Side-chain edits in a nanobody directed at a Sporocytophaga PRC-barrel protein

A loop aspartate, met by four binder side chains in the starting model, is the most distinctive residue of this site on a PRC-barrel domain-containing protein from Sporocytophaga. The site also includes acidic strand residues, an Asn-Gly-Lys loop and the edge of a helix. All structures, and all gains or losses in binding, are computed rather than measured.

Target sequence: MRVLERYELAKDKLNLNDYVTIKDWDVTDANGKTIGKVEDLIVDLKTGKIRYVLGKTSSDLLVSKRQPTFILPVGLITLRKEDQTVEVKRIDLDWMSKCPLYKDGPIPPGFETELARVFGIDKEIEELYEHDSFRIPAGFCQ

Starting nanobody (VHH): QVQLVESGGGLVQAEGSLRLSCLVSGDVSNVYSMGWYRQAPGKQREFVARISSEGSTNYADSVRGRFTISKDNSKKTLYLQMGSLQPEDTAVYYCRLRSKETYWGQGTQVTVSS

Backbone model:
């Protein structure tokens, strides 16, 4: 069973400080339109693996009132280090308005199941949770 | 047709200041963002600063606190105020406009002497 937590809350306790720092990077769709900013990462406490990017929705988007944050599986993003942006690979779905709500605190039970429905994810596409920039740090201890 | 023209580059002493300008000519209807990039000799072009259509700003760590990006929509001009300049800031600075398409200026040289 996965135990998910905000990276900023877990990093010091679990010696996870070696991950790439992308906080405050702009999040864009595939066309380069800004849809938000990186707020935090979501880590699996049992493996030390980063599974999601937590973003703050751009105030320019009407959806921001209903969806002030969003959560993206790391496999759906590209890090554009040359621009310091996080690009979402998929833009033809109204995924932000359909995501389960998250404000803060612990990730609720069933949240990952709801995210999978939104992104059309069949069970266990491992590539969805893989990203070269988020490899498990050397010396991780559970 | 969209053209970006940078100006305001030059030679400046370390700890000095410069203000770069980028004039946008032509019609661009859906500007997502504008930004500054720079390329030093023998290095890859790197991100410096960006301002989104909503006015949100972002800076490379190497310039945060020293550089300020801004825009004047009435003059169709993007600015980069550069303070506390150091020799490592020496580069050609490029303006970029991001819409459906990406547009680049021709660049302006900034040289910071020690």
């Amino acid at each position: 069973m996965r135990v998910l937590e905000r990276y900023e809350l877990a990093k010091d306790k679990l010696n996870l400080n070696d991950y790439v720092t992308i906080k405050d990077w702009d999040v864009t769709d595939a066309n380069g339109k800004t849809i938000g900013k990186v707020e935090d990462l979501i880590v699996d406490l049992k493996t030390g693996k980063i599974r999601y990017v937590l973003g703050k929705t751009s105030s320019d988007l009407l959806v921001s009132k209903r969806q002030p944050t969003f959560i993206l599986p790391v496999g759906l993003i590209t890090l554009r280090k040359e621009d310091q942006t996080v690009e979402v690979k998929r833009i033809d779905l109204d995924w932000m308005s359909k995501c389960p709500l998250y404000k803060d605190g612990p990730i609720p039970p069933g949240f990952e199941t709801e995210l999978a429905r939104v992104f059309g994810i069949d069970k266990e596409i491992e590539e969805l949770y893989e990203h070269d920039s988020f490899r498990i740090p050397a010396g991780f201890c559970q | 047709q969209v053209q970006l023209v940078e100006s305001g580059g030059g030679l400046v002493q370390a700890e000095g200041s410069l203000r770069l300008s980028c004039l946008v000519s032509g019609d661009v209807s859906n500007v997502y963002s504008m930004g500054w990039y720079r390329q030093a000799p023998g290095k890859q072009r790197e991100f410096v600063a960006r301002i989104s259509s909503e006015g949100s700003t972002n800076y490379a760590d190497s310039v945060r606190g020293r550089f300020t990006i801004s825009k004047d929509n009435s003059k169709k001009t993007l600015y980069l105020q550069m303070g506390s300049l150091q020799p490592e800031d020496t580069a050609v600075y490029y303006c970029r406009l991001r819409s459906k398409e990406t547009y680049w200026g021709q660049g302006t040289q900034v040289t910071v002497s020690s």

Numbering is sequential along each chain and follows no antibody scheme. The loop aspartate, target Asp83, forms a salt bridge with binder Arg96 and a hydrogen bond with binder Tyr37, while binder Phe47 rests against it and its neighbour Gln84. Binder Arg50 links the backbone of this loop to target Asp26. Other CDR2 residues reach target Asp24, Lys37, Ser58 and Asp60, and CDR1 and CDR3 meet the target's Asn31–Lys33 loop. Each design is built from and compared with the working design, the best so far, which is initially the starting nanobody.

Design 1. Glu54Leu, in CDR2, leaves predicted binding essentially unchanged. The glutamate hydrogen-bonds to target Ser58 but lies against the like-charged Asp60. Leucine keeps the Asp60 contact and gives up both the bond and the repulsion, effects that may cancel. The edit is not kept.

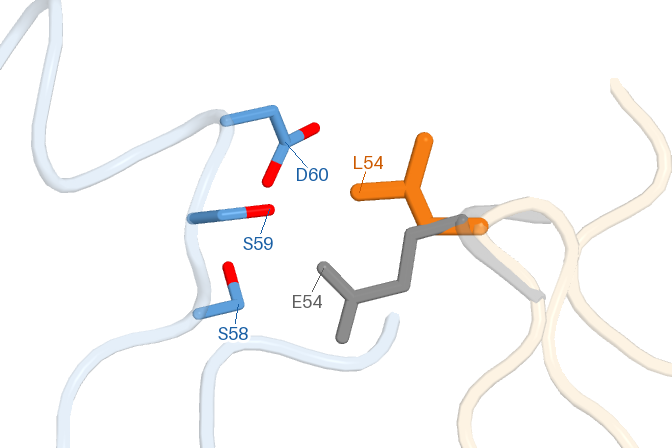
Glu54Leu, with the old side chain in gray, the new one in orange, and target Ser58, Ser59 and Asp60 in blue. Each close-up shows one of several predicted models, with close polar atoms joined by dashes; a bond that most other predictions lack is treated as absent in the text.

Design 2. Asn30Ser, in CDR1, ranks higher and gives a new working design. Neither side chain makes a lasting contact with the target, and binder Arg98 loses its hydrogen bond to the backbone of target Asn31. The contacts do not explain the gain.

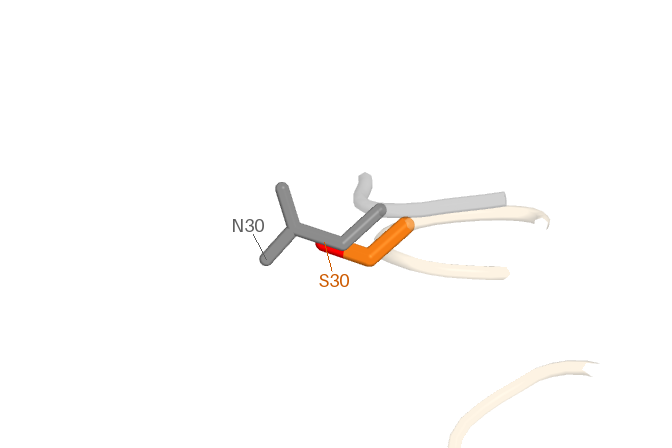
Asn30Ser, with no target residue near enough to be drawn.

Design 3. With Arg50Glu, in CDR2, predicted affinity decreases sharply. The arginine lies against target Asp26, forms a salt bridge with it and hydrogen-bonds to the backbone of Asp83 and Gln84. The variant cannot be placed reliably on the target, probably because glutamate cannot donate those bonds and brings negative charge to an acidic patch. Arg50 stays.

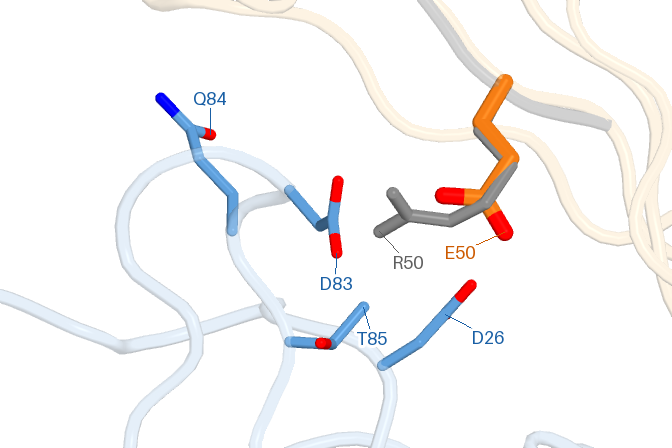
Arg50Glu, laid onto the working design's pose, with target Asp26, Asp83, Gln84 and Thr85.

Design 4. Tyr32His in CDR1, together with Thr57His in CDR2, underperforms in silico. Tyr32 lies across target Asn31, Gly32 and Lys33, whereas histidine covers only the last two. At binder position 57, a backbone hydrogen bond to target Lys37 gives way to a glancing contact. Binder Glu54 also loses the hydrogen bonds it makes in the working design to target Ser59 and the Asp60 backbone. The cost cannot be assigned to either edit, and both are dropped.

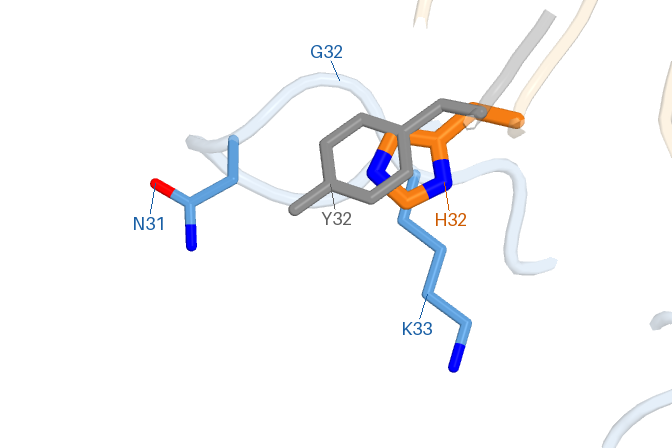
Tyr32His beside target Asn31, Gly32 and Lys33.

Design 5. Tyr32Lys ranks far lower and is discarded. The ring that covers the target's Asn31–Lys33 loop is gone, and no dependable binding mode emerges. A flexible cation is probably a poor substitute for a flat surface, particularly beside target Lys33.

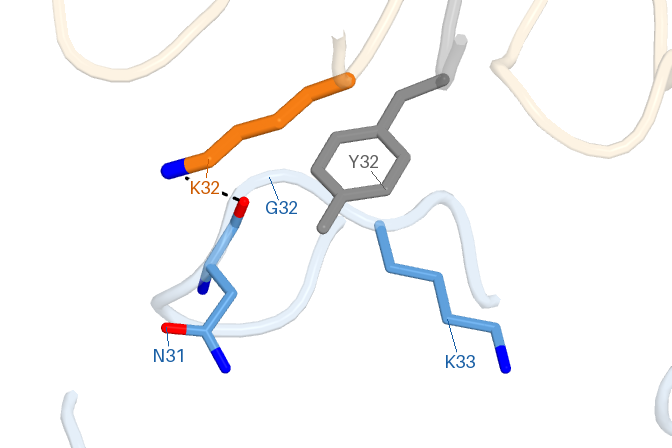
Tyr32Lys with target Asn31, Gly32 and Lys33.

Design 6. Combining Arg50Ile with Ser99Ala, in CDR3, greatly reduces predicted binding, and neither edit is kept. The model of the complex becomes uncertain. Ser99 only grazes target Asn31, so losing the arginine's salt bridge and hydrogen bonds is the likelier cause, although the edits are not separated.

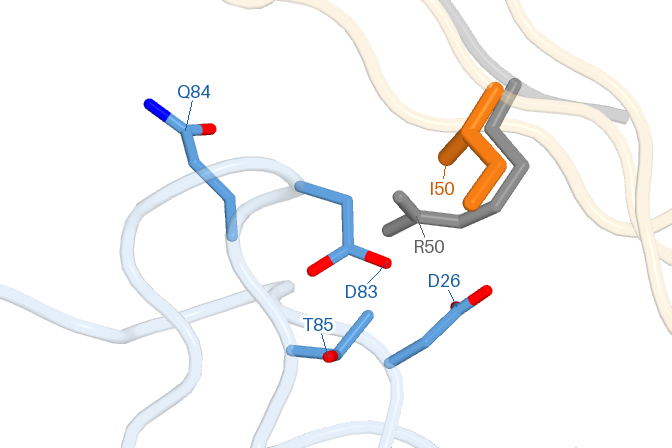
Arg50Ile near target Asp26, Asp83, Gln84 and Thr85.

Design 7. Tyr32Phe ranks about level with the working design, which keeps its tyrosine. Phenylalanine still rests on target Gly32 and Lys33 but no longer on Asn31. The ring therefore seems to matter more than the hydroxyl or the Asn31 contact, plausibly because glycine leaves the backbone open to a flat side chain.

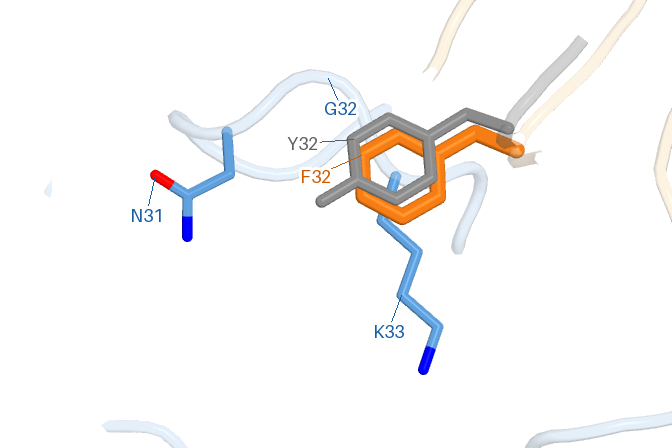
Tyr32Phe beside target Asn31, Gly32 and Lys33.

Design 8. Ser56Tyr, in CDR2, causes a large decrease in predicted affinity. The serine just brushes target Lys37, and with tyrosine the nanobody has no well-defined placement. There may be too little room here for a bulky ring. Ser56 is retained.

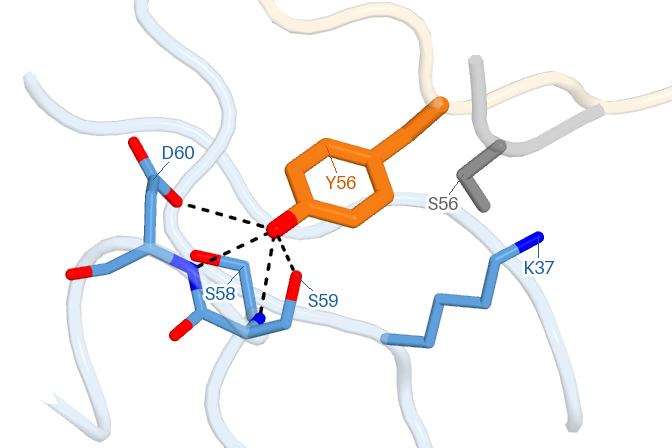
Ser56Tyr with target Lys37, Ser58, Ser59 and Asp60.

Design 9. After Arg98Asn, in CDR3, predicted binding is about the same. The arginine makes only marginal contact with target Asn31 and Gly32, while asparagine hydrogen-bonds to the Gly32 backbone. That bond may do little more than replace one to water. The edit is not carried forward.

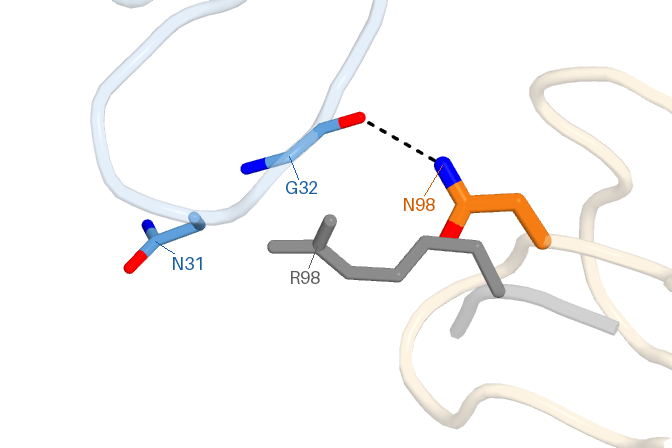
Arg98Asn near target Asn31 and Gly32.

Design 10. Tyr32Val underperforms by a wide margin in silico and is set aside. The tyrosine's packing on the target's Asn31–Lys33 loop is replaced by no convincing arrangement. Hydrophobicity alone appears insufficient, since a short, branched side chain cannot cover what a ring does.

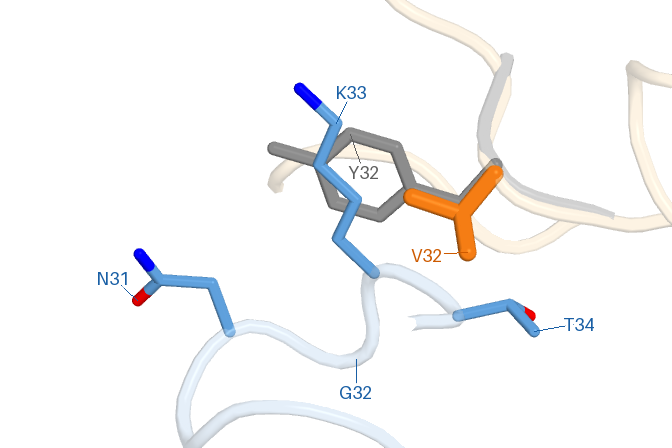
Tyr32Val, overlaid on the working design's pose, with target Asn31, Gly32, Lys33 and Thr34.

Design 11. Tyr32Lys with Glu54Asp ranks far below the working design, which stands. Glu54 touches target Ser58 and Asp60 and hydrogen-bonds to Ser59 and the Asp60 backbone. Aspartate has the same charge with less reach, but the model is too uncertain to define its contacts. Tyr32Lys alone produces a large loss, so little can be inferred about Glu54Asp.

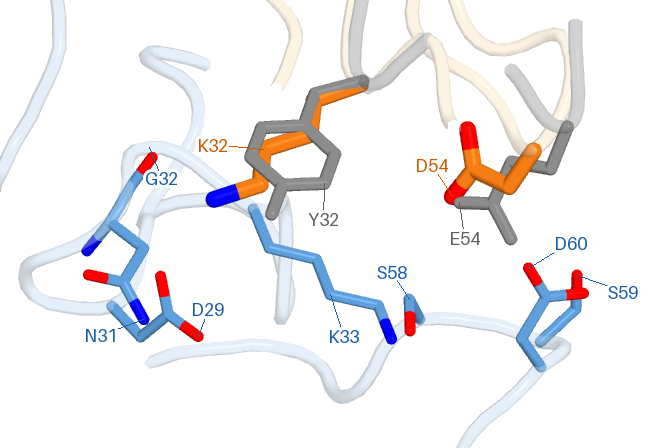
Glu54Asp and Tyr32Lys, laid onto the working design's pose, with target Asp29, Asn31–Lys33 and Ser58–Asp60.

Design 12. With Glu54Ala and Arg98Gln, predicted binding is improved, and both edits join Asn30Ser in the working design. Alanine gives up the glutamate's hydrogen bonds and only skims target Ser58, Ser59 and Asp60, but removes a negative charge beside Asp60. Gln98, like the arginine, hardly reaches target Asn31 and Gly32. Binder Ser56 gains a hydrogen bond to target Lys37. This bond and the relief of repulsion may contribute, although Glu54Leu removes the same charge without benefit. Neither edit can be credited alone.

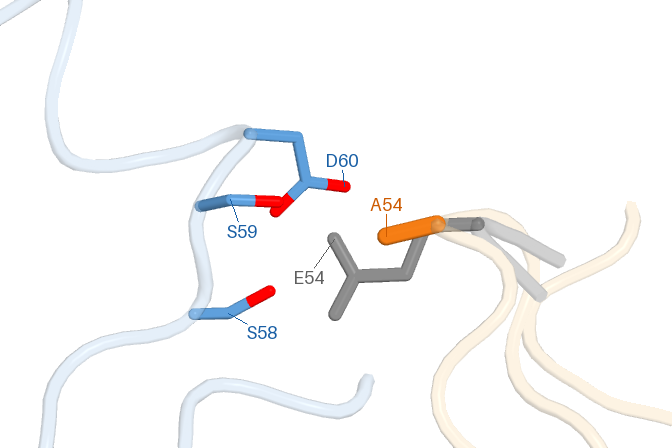
Glu54Ala beside target Ser58, Ser59 and Asp60.

Design 13. Tyr32Phe, made in the updated working design, again has no clear effect on rank and is not adopted. Both rings lie on target Gly32 and Lys33, consistent with a dispensable hydroxyl.

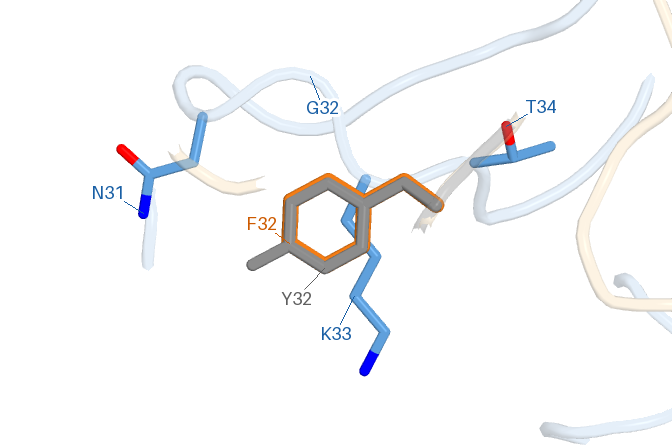
Tyr32Phe with target Asn31, Gly32, Lys33 and Thr34.

Design 14. When Tyr32Glu is paired with Asn58Lys, in CDR2, predicted affinity decreases steeply. The edits replace the ring on target Gly32 and Lys33 and the asparagine that hydrogen-bonds to the backbone of target Asp24, and no reliable complex results. Either could be responsible, though the loss resembles those of other ringless residues at binder position 32. Both are rejected.

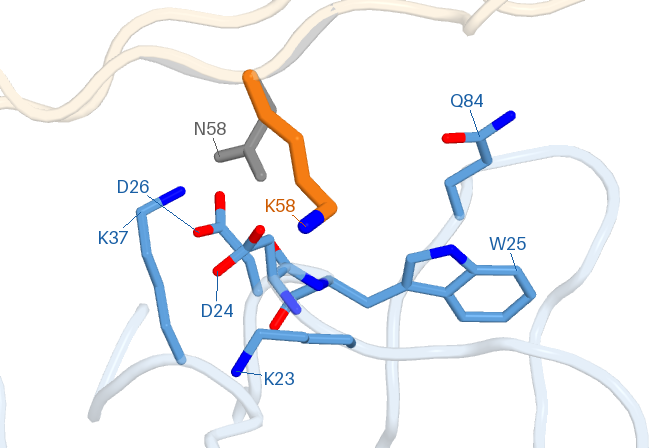
Asn58Lys, superposed on the working design's pose, with target Lys23–Asp26, Lys37 and Gln84.

Design 15. Tyr32Arg with Arg50Asp ranks much lower, leaving the working design as it is. The variant lacks both the CDR1 ring and the arginine joining target Asp26 to the Asp83–Gln84 backbone, and its position on the target is unresolved. Each new residue would also face a like charge, target Lys33 or Asp26 respectively, but their separate effects are unknown.

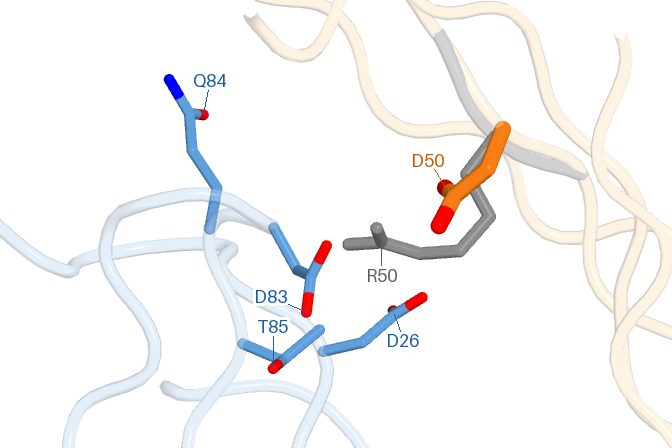
Arg50Asp, laid onto the working design's pose, with target Asp26, Asp83, Gln84 and Thr85.

The best overall is design 12, carrying Asn30Ser, Glu54Ala and Arg98Gln. It ranks far higher than the starting nanobody, and its interface is predicted with moderate confidence.

Final sequence: QVQLVESGGGLVQAEGSLRLSCLVSGDVSSVYSMGWYRQAPGKQREFVARISSAGSTNYADSVRGRFTISKDNSKKTLYLQMGSLQPEDTAVYYCRLQSKETYWGQGTQVTVSS

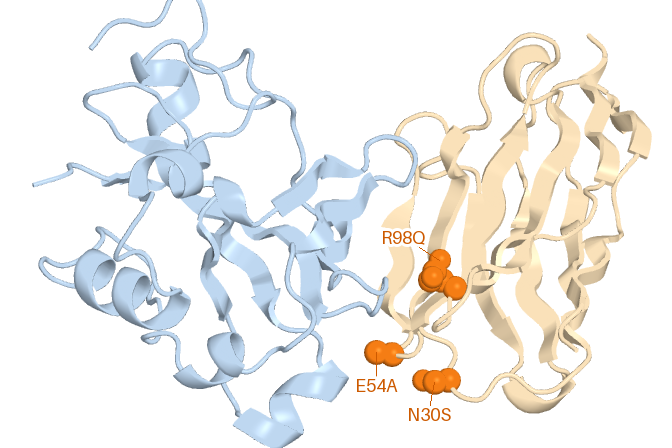
The final complex, with the target in pale blue, the binder in pale orange and the side chains that differ from the start as orange spheres.

The predictions favor a binder with arginine at position 50, bridging target Asp26 and the Asp83–Gln84 backbone, and tyrosine or phenylalanine at position 32, lying on target Gly32 and Lys33. Binder Tyr37, Phe47 and Arg96 surround target Asp83, and binder Ser52 rests on target Thr34, although no edit tests these four. Small polar CDR2 residues complete the modelled interface: Ser56 and the Thr57 backbone bond to target Lys37, and Asn58 to the backbone of target Asp24.

At the margins, the predictions favor serine at binder position 30 and the uncharged combination of Ala54 and Gln98. They disfavor a charged or small aliphatic residue at 32, an acid or other loss of the arginine at 50, a bulky ring at 56, and histidines at 32 and 57 together.